Interviewer: The target is a LOG family protein from Ignisphaera aggregans: MYYVSIAAYSGHVGENHREAVTRLLDRLRFLCNDIAIVVGGYEGLMKHVVDVALSMGLKVIIIPPIEWEDREFPKQAIVVKTGTTFTVRSIFIVHTSDALIAVGGGSGSLHEILAAYSEGKPVYVLVGTGLPTDMLEKLPDRIDYRIVSSIKKYYDPEELVRDLCVGLLKSKKN

The starting binder is: MSTSVQDLIFSLRLLNQHFVQTPPGVEFAVEFIKIVLKENPEMVDDFKNDPEVKRVLKAMEEKTGVDYSKLF

This is the structural model for those sequences.
Amino acid sequence: MYYVSIAAYSGHVGENHREAVTRLLDRLRFLCNDIAIVVGGYEGLMKHVVDVALSMGLKVIIIPPIEWEDREFPKQAIVVKTGTTFTVRSIFIVHTSDALIAVGGGSGSLHEILAAYSEGKPVYVLVGTGLPTDMLEKLPDRIDYRIVSSIKKYYDPEELVRDLCVGLLKSKKN
Amino acid sequence: MSTSVQDLIFSLRLLNQHFVQTPPGVEFAVEFIKIVLKENPEMVDDFKNDPEVKRVLKAMEEKTGVDYSKLF
């Protein structure tokens, strides 16, 4: 079982952006075997990720911050209550994951990218979203030379998933 | 609200360990901090006066020769 976290905006996004994320999840289901999706909440684009993934029969784990633990979540999702704030909770998301996909977001998504790269987790970023994570377009894939992982940027969700699924097969997992 | 300031400090420790070691990592740090402060304007004064922030900004300056304290 590979764990793939999806960092997503907690607010509203346009229909074209939602459709790109739907395509991403569909290609994940089709091209990757034996994966679970890890998401930080059930709002905005995160809610879209959860709802689409569940409708496709993917396993979904939600790790909400303490501020959202009393909210209603889909019965089919596994909810892990850490009792921790947004940033600390995000460390649990990153650490449990074999890879991180950022589908567009603000500082919370950037923090998860930062944490994932710092732990040597492969990071795949959907850019061209109009959200703050687009700042990564101008940066190289490798930032700290001591870390072998990368922050790869994609405009095409299918290319992103293809590279991710190949990368998961190359990773050592016991 | 104090937890949001602590959350930023936690992020700054990761930046200091890994990202500010290279010029591209400093670029990431600058933009990340700008985005955080834009999203949370109420923490700007606490940010500027925090010893950990001052340490990170100095590490960034040592890497690039730019005084980042004026950007925030």

Designer: Every structure and outcome here is computed; none is measured.

Interviewer: The first design makes F10->Y and F28->P. Binder F10 rests against target T87, I91 and H111, and binder F28 against target L110, L114, M135, L136 and L139. True or false: the pair weakens predicted binding.

Designer: True, greatly, and no reliable complex emerges. Proline probably disturbs the binder's second helix and uncovers a hydrophobic target patch, though the tyrosine may contribute. The start remains the running best.

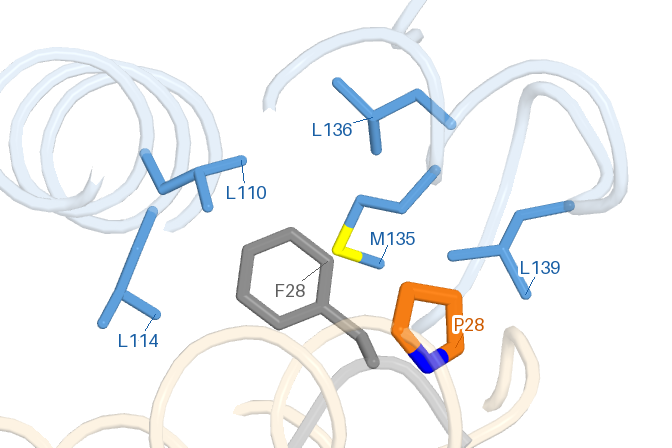
F28->P overlaid on the earlier pose, with the old side chain gray, the new orange, and target L110, L114, M135, L136 and L139 blue. Throughout, dashed lines are the polar contacts of just the one model drawn; only those that persist from model to model count as bonds in the text.

Interviewer: Next come T3->F and D7->T. T3 has no stable contact, while D7 hydrogen-bonds to target T87. Does the binder stick better?

Designer: Yes, predicted binding improves, and this becomes the running best. F3 reaches target S107 and H111, while T7 keeps the bond and adds target F86 and H111. Either substitution may help by burying more surface.

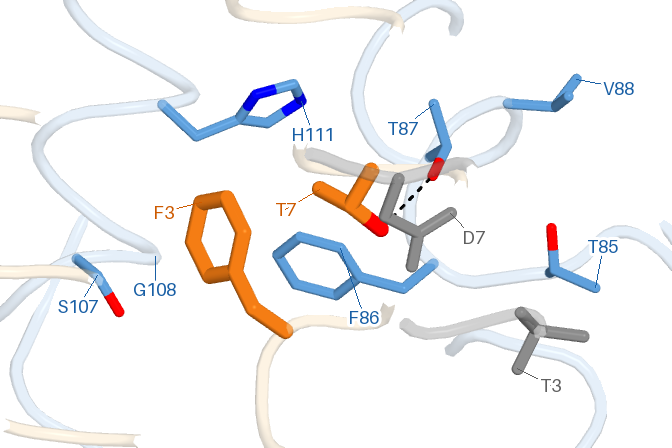
D7->T and T3->F with target F86, T87, S107 and H111.

Interviewer: Loop residue N40 only grazes target S107. Does N40->H cost any binding?

Designer: No, it gains predicted binding and is carried forward. Histidine hydrogen-bonds to target S107, plausibly securing the end of the binder's second helix.

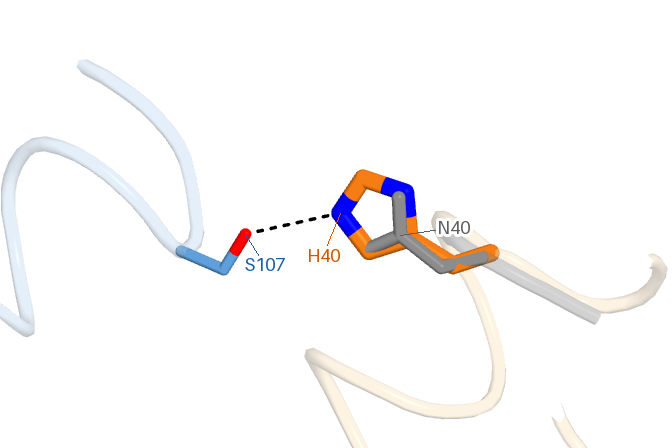
N40->H beside target S107.

Interviewer: Take Q6->E, F10->M, T22->I and P24->A. Q6 skims target T85 and T87, and F10 meets target T87, I91 and H111. T22 bonds to the target's I143 backbone and touches its Y145, while P24 meets target P140. What is the expected outcome?

Designer: Probably improved binding, and all four join the running best. E6 bonds to target T85, M10 retains target T87 and H111, I22 lies against target P140 and I143, and A24 makes little contact. Binder H18 also gains a bond to target D144. Isoleucine may suit its nonpolar neighbours, but no substitution can take sole credit.

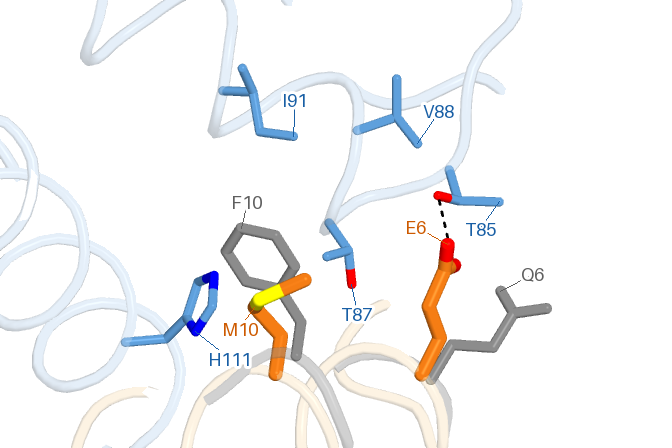
F10->M and Q6->E with target T85, T87, I91 and H111.

Interviewer: Now S2->Y and F19->L. S2 touches target F86, and F19, in the first helix, nestles among target L114, Y117, L139, I143 and I151. True or false: binding weakens.

Designer: True, it is predicted to be far weaker. Y2 meets target E67 instead, and L19 has no lasting contact. Leucine may be too short for the pocket the ring fills.

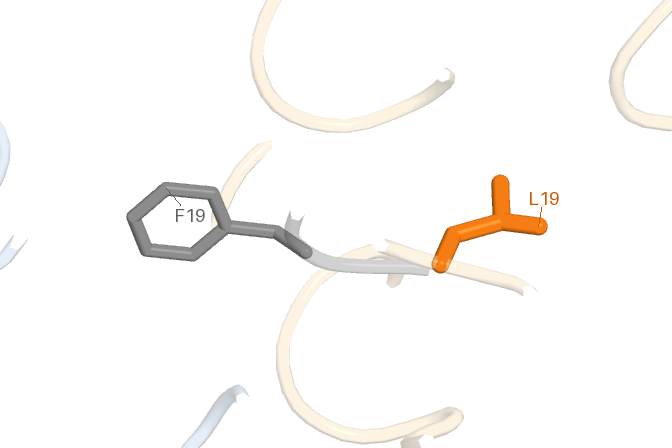
F19->L, with the old binder overlaid on the new pose.

Interviewer: Consider T7->Y, L15->T, Q21->N and F28->L. T7 contacts target F86, T87 and H111, L15 touches target L114, Q21 bonds to target D144, and F28 covers target M135, L136 and L139. Do these tighten binding?

Designer: No, predicted binding is much worse, and the binder shifts. Y7 bonds to target H111, L28 meets target L114, M135 and L139, and T15 and N21 disengage. Added bulk at position 7 and shorter side chains elsewhere could both spoil the fit.

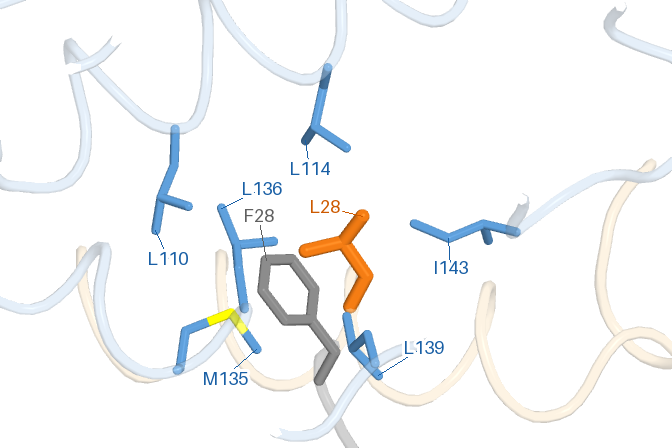
F28->L with target L114, M135, L136 and L139.

Interviewer: E6 bonds to target T85 and leans on target T87. Does E6->Q cost anything?

Designer: No cost; predicted binding holds. Q6 only brushes target T87, so the lost bond seems dispensable. Without a gain, the running best keeps E6.

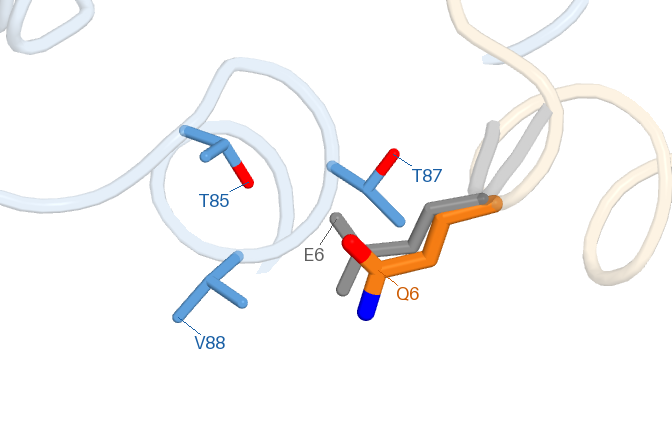
E6->Q near target T85, T87 and V88.

Interviewer: V36, in the second helix, scarcely reaches target S107. What should we expect from V36->Q?

Designer: Probably diminished binding. Q36 gains a hydrogen bond to target S107, while binder Q21 loses its bond to target D144. The contacts leave the cause unclear, though partly burying a polar amide could cost more than its bond repays.

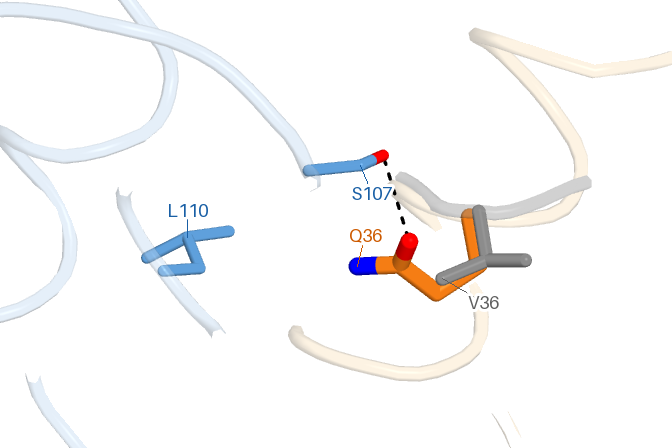
V36->Q near target S107 and L110.

Interviewer: Next, L14->S and E39->D. L14 sits against target L114 and A115, while E39 touches target G106 and bonds to the backbone and side chain of target S107. True or false: this makes a weaker binder.

Designer: True, far weaker in the prediction, with no dependable placement. Serine gives up nonpolar surface and aspartate shortens the acid's reach, so either could be responsible.

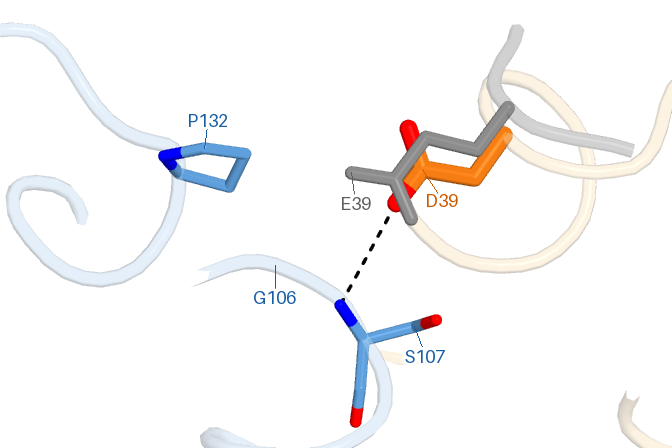
E39->D with target G106, S107 and P132.

Interviewer: And F28->I with E39->R? F28 covers target M135, L136 and L139, and E39 holds target G106 and S107. Does the binder stick better?

Designer: No, predicted binding falls sharply. I28 keeps its partners and adds target K138, but R39 finds no steady partner. Arginine cannot accept hydrogen bonds as glutamate does, which may explain the loss, although that substitution is not isolated.

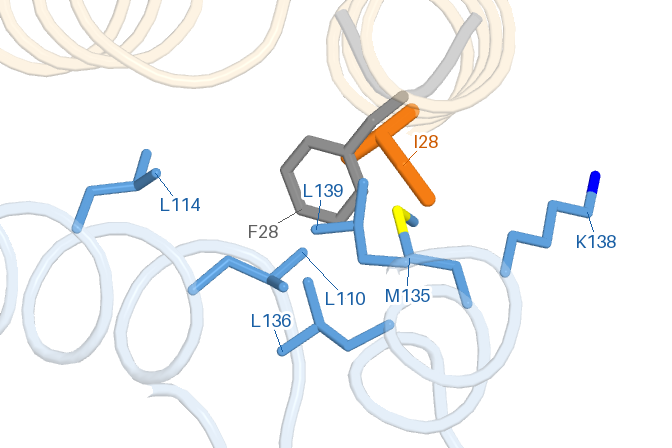
F28->I with target M135, L136, K138 and L139.

Interviewer: Another design combines S2->N, F3->W, L14->A and F32->M. S2 touches target F86, F3 target S107, L14 target L114 and A115, and F32 target L110. Is there a cost?

Designer: Yes, a large predicted loss, with no trustworthy complex to inspect. Smaller side chains at binder positions 14 and 32 may thin the hydrophobic face, or tryptophan may crowd its edge.

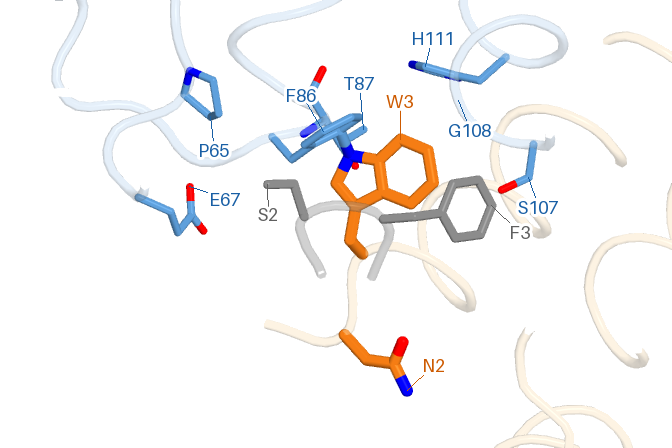
F3->W and S2->N with target E67, F86, S107 and H111.

Interviewer: Take S11->P, I22->E, F32->W and E39->D. S11 bonds to target H111, I22 meets target P140 and I143, F32 touches target L110, and E39 bonds to target S107. What is the expected outcome?

Designer: Probably greatly diminished binding, and the binder's position is uncertain. Proline inside the first helix and a charge beside nonpolar target residues are both plausible causes, but the four effects cannot be separated.

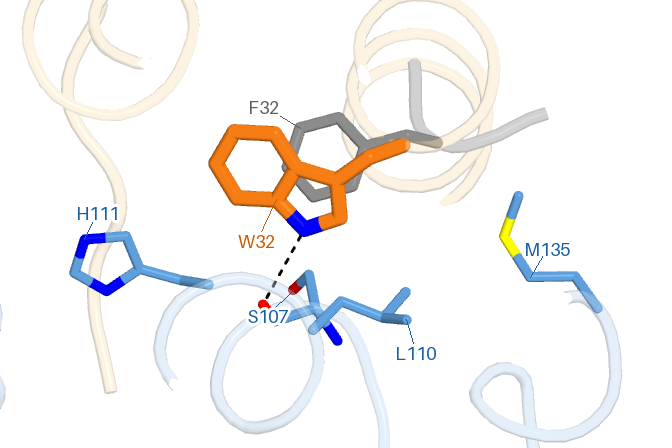
F32->W with target S107, L110, H111 and M135.

Interviewer: Now T7->L and Q17->W. T7 bonds to target T87 and touches target F86 and H111, while Q17 has a backbone hydrogen bond with target R146. True or false: binding weakens.

Designer: True, the predicted drop is large. W17 keeps its bond and also lies against target R146, but L7 retains only target H111, and binder Q21 lets go of target D144. Position 7 may need a small polar side chain.

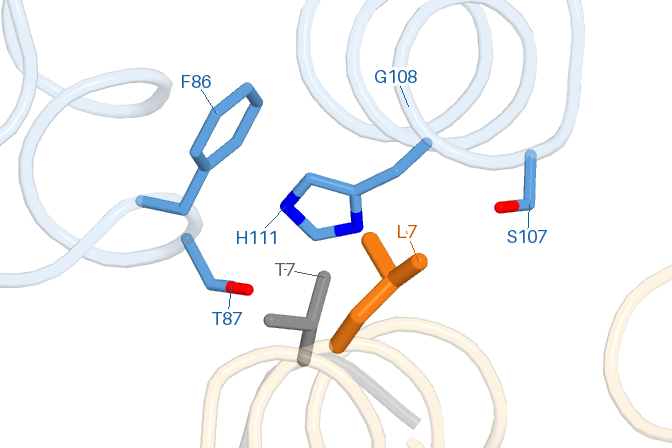
T7->L with target F86, T87 and H111.

Interviewer: Consider L14->V, F19->Y, E31->V and V36->L. L14 meets target L114 and A115, F19 fills the pocket by target Y117, E31 touches target M135, and V36 grazes target S107. Does binding improve?

Designer: No, it is predicted to be far worse, with no convincing bound arrangement. Tyrosine's hydroxyl might fit poorly in that largely nonpolar pocket, but that is conjecture.

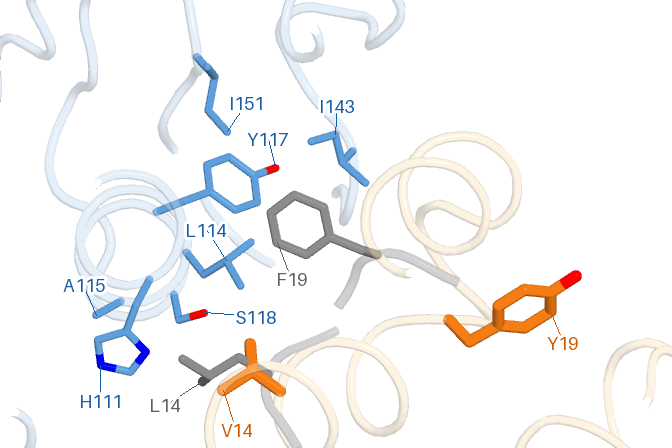
F19->Y and L14->V overlaid on the earlier pose, with target L114, A115, Y117, I143 and I151.

Interviewer: Next come L14->F, Q21->R, A24->P and E39->L. L14 meets target L114 and A115, Q21 bonds to target D144, A24 skims target K138 through P140, and E39 bonds to target S107. Do these cost us anything?

Designer: Yes, much of the predicted binding, and the docking is unresolved. Phenylalanine may overfill position 14, and leucine cannot replace the hydrogen bonds of binder E39.

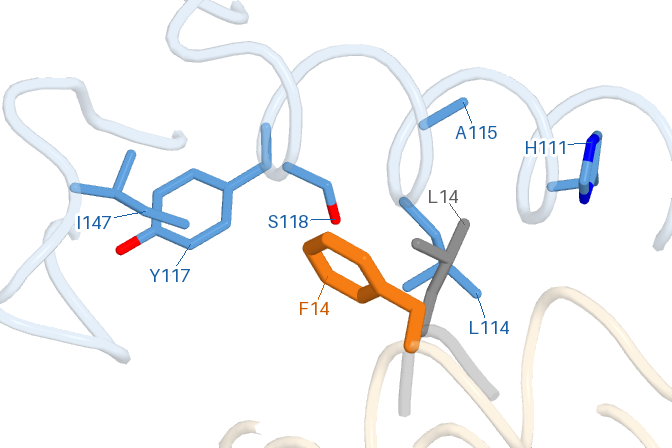
L14->F overlaid on the earlier pose, with target H111, L114, A115 and S118.

Interviewer: L15, in the first helix, rests on target L114. What do you expect of L15->I?

Designer: Probably unchanged binding, so L15 stays. Isoleucine touches the same residue and presumably offers similar nonpolar surface.

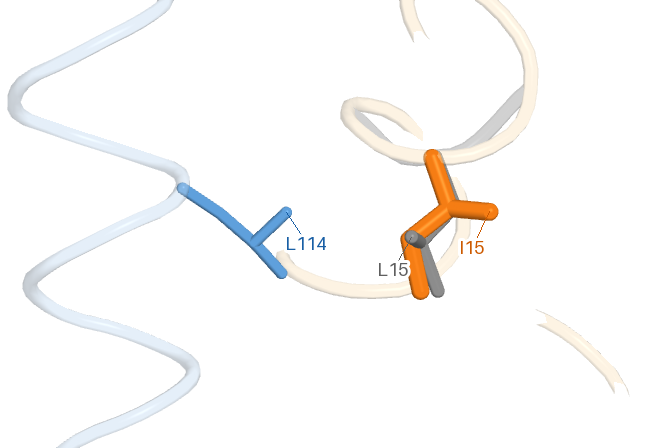
L15->I beside target L114.

Interviewer: L14 lies against target L114 and A115. True or false: L14->V alone weakens binding.

Designer: False; predicted binding barely shifts, and L14 stays. Valine meets target L114 and S118, apparently preserving enough hydrophobic contact. The earlier loss with L14->V therefore probably involves its companion substitutions.

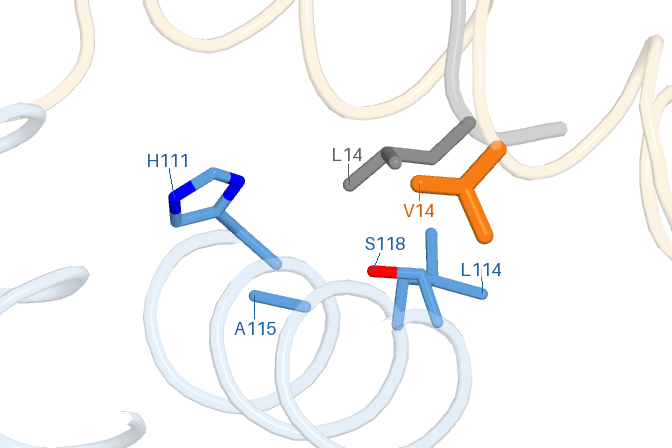
L14->V with target H111, L114, A115 and S118.

Interviewer: Take E31->D and I35->L in the second helix. E31 touches target M135, and I35 target P132. Does the binder stick better?

Designer: No, predicted binding stays roughly level, and neither is kept. Both contacts persist, D31 adds a salt bridge to target K138, and L35 reaches target S107. Binder H40 loses its bond to that serine, possibly offsetting the gains.

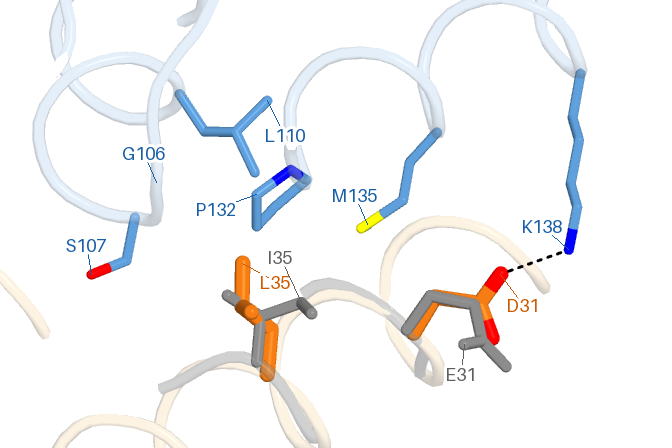
I35->L and E31->D with target S107, P132, M135 and K138.

Interviewer: Which design is best overall?

Designer: The one carrying T3->F, Q6->E, D7->T, F10->M, T22->I, P24->A and N40->H. Its predicted binding is far better than the start's, and its interface is confidently modelled: MSFSVETLIMSLRLLNQHFVQIPAGVEFAVEFIKIVLKEHPEMVDDFKNDPEVKRVLKAMEEKTGVDYSKLF

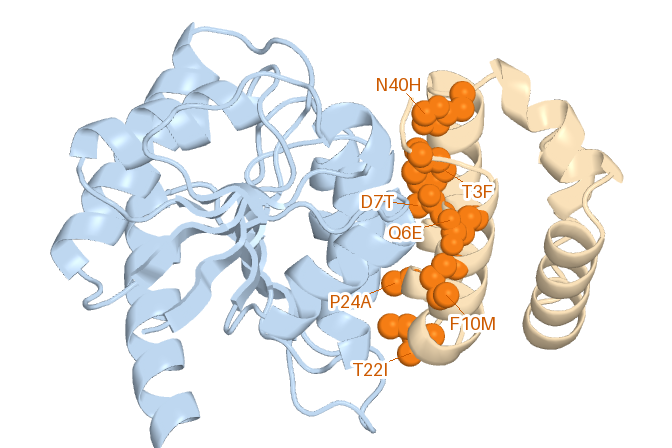
The whole final complex, with the target pale blue, the binder pale orange and the substituted side chains as orange spheres.

Interviewer: What does this target want from a binder?

Designer: The predictions favor two helices presenting a hydrophobic face. Binder F19 fills the pocket around target Y117 and I143, F28 covers target M135, L136 and L139, F32 meets target L110, and I22 lies by target P140. Binder positions 14 and 15 suit medium aliphatic side chains against target L114, tolerating valine and isoleucine respectively.

Around that face, they favor well-placed hydrogen bonds: small binder T7 and S11 to target T87 and H111 respectively, binder H18 and Q21 to target D144, and binder E39 and H40 to target S107. Only H40's benefit is isolated, and extra polar contacts do not automatically help.

They disfavor glutamine at binder position 36, along with designs that put proline within a helix, enlarge T7, or replace F19, F28 or E39. Those latter warnings come from combined substitutions, so each is less certain on its own.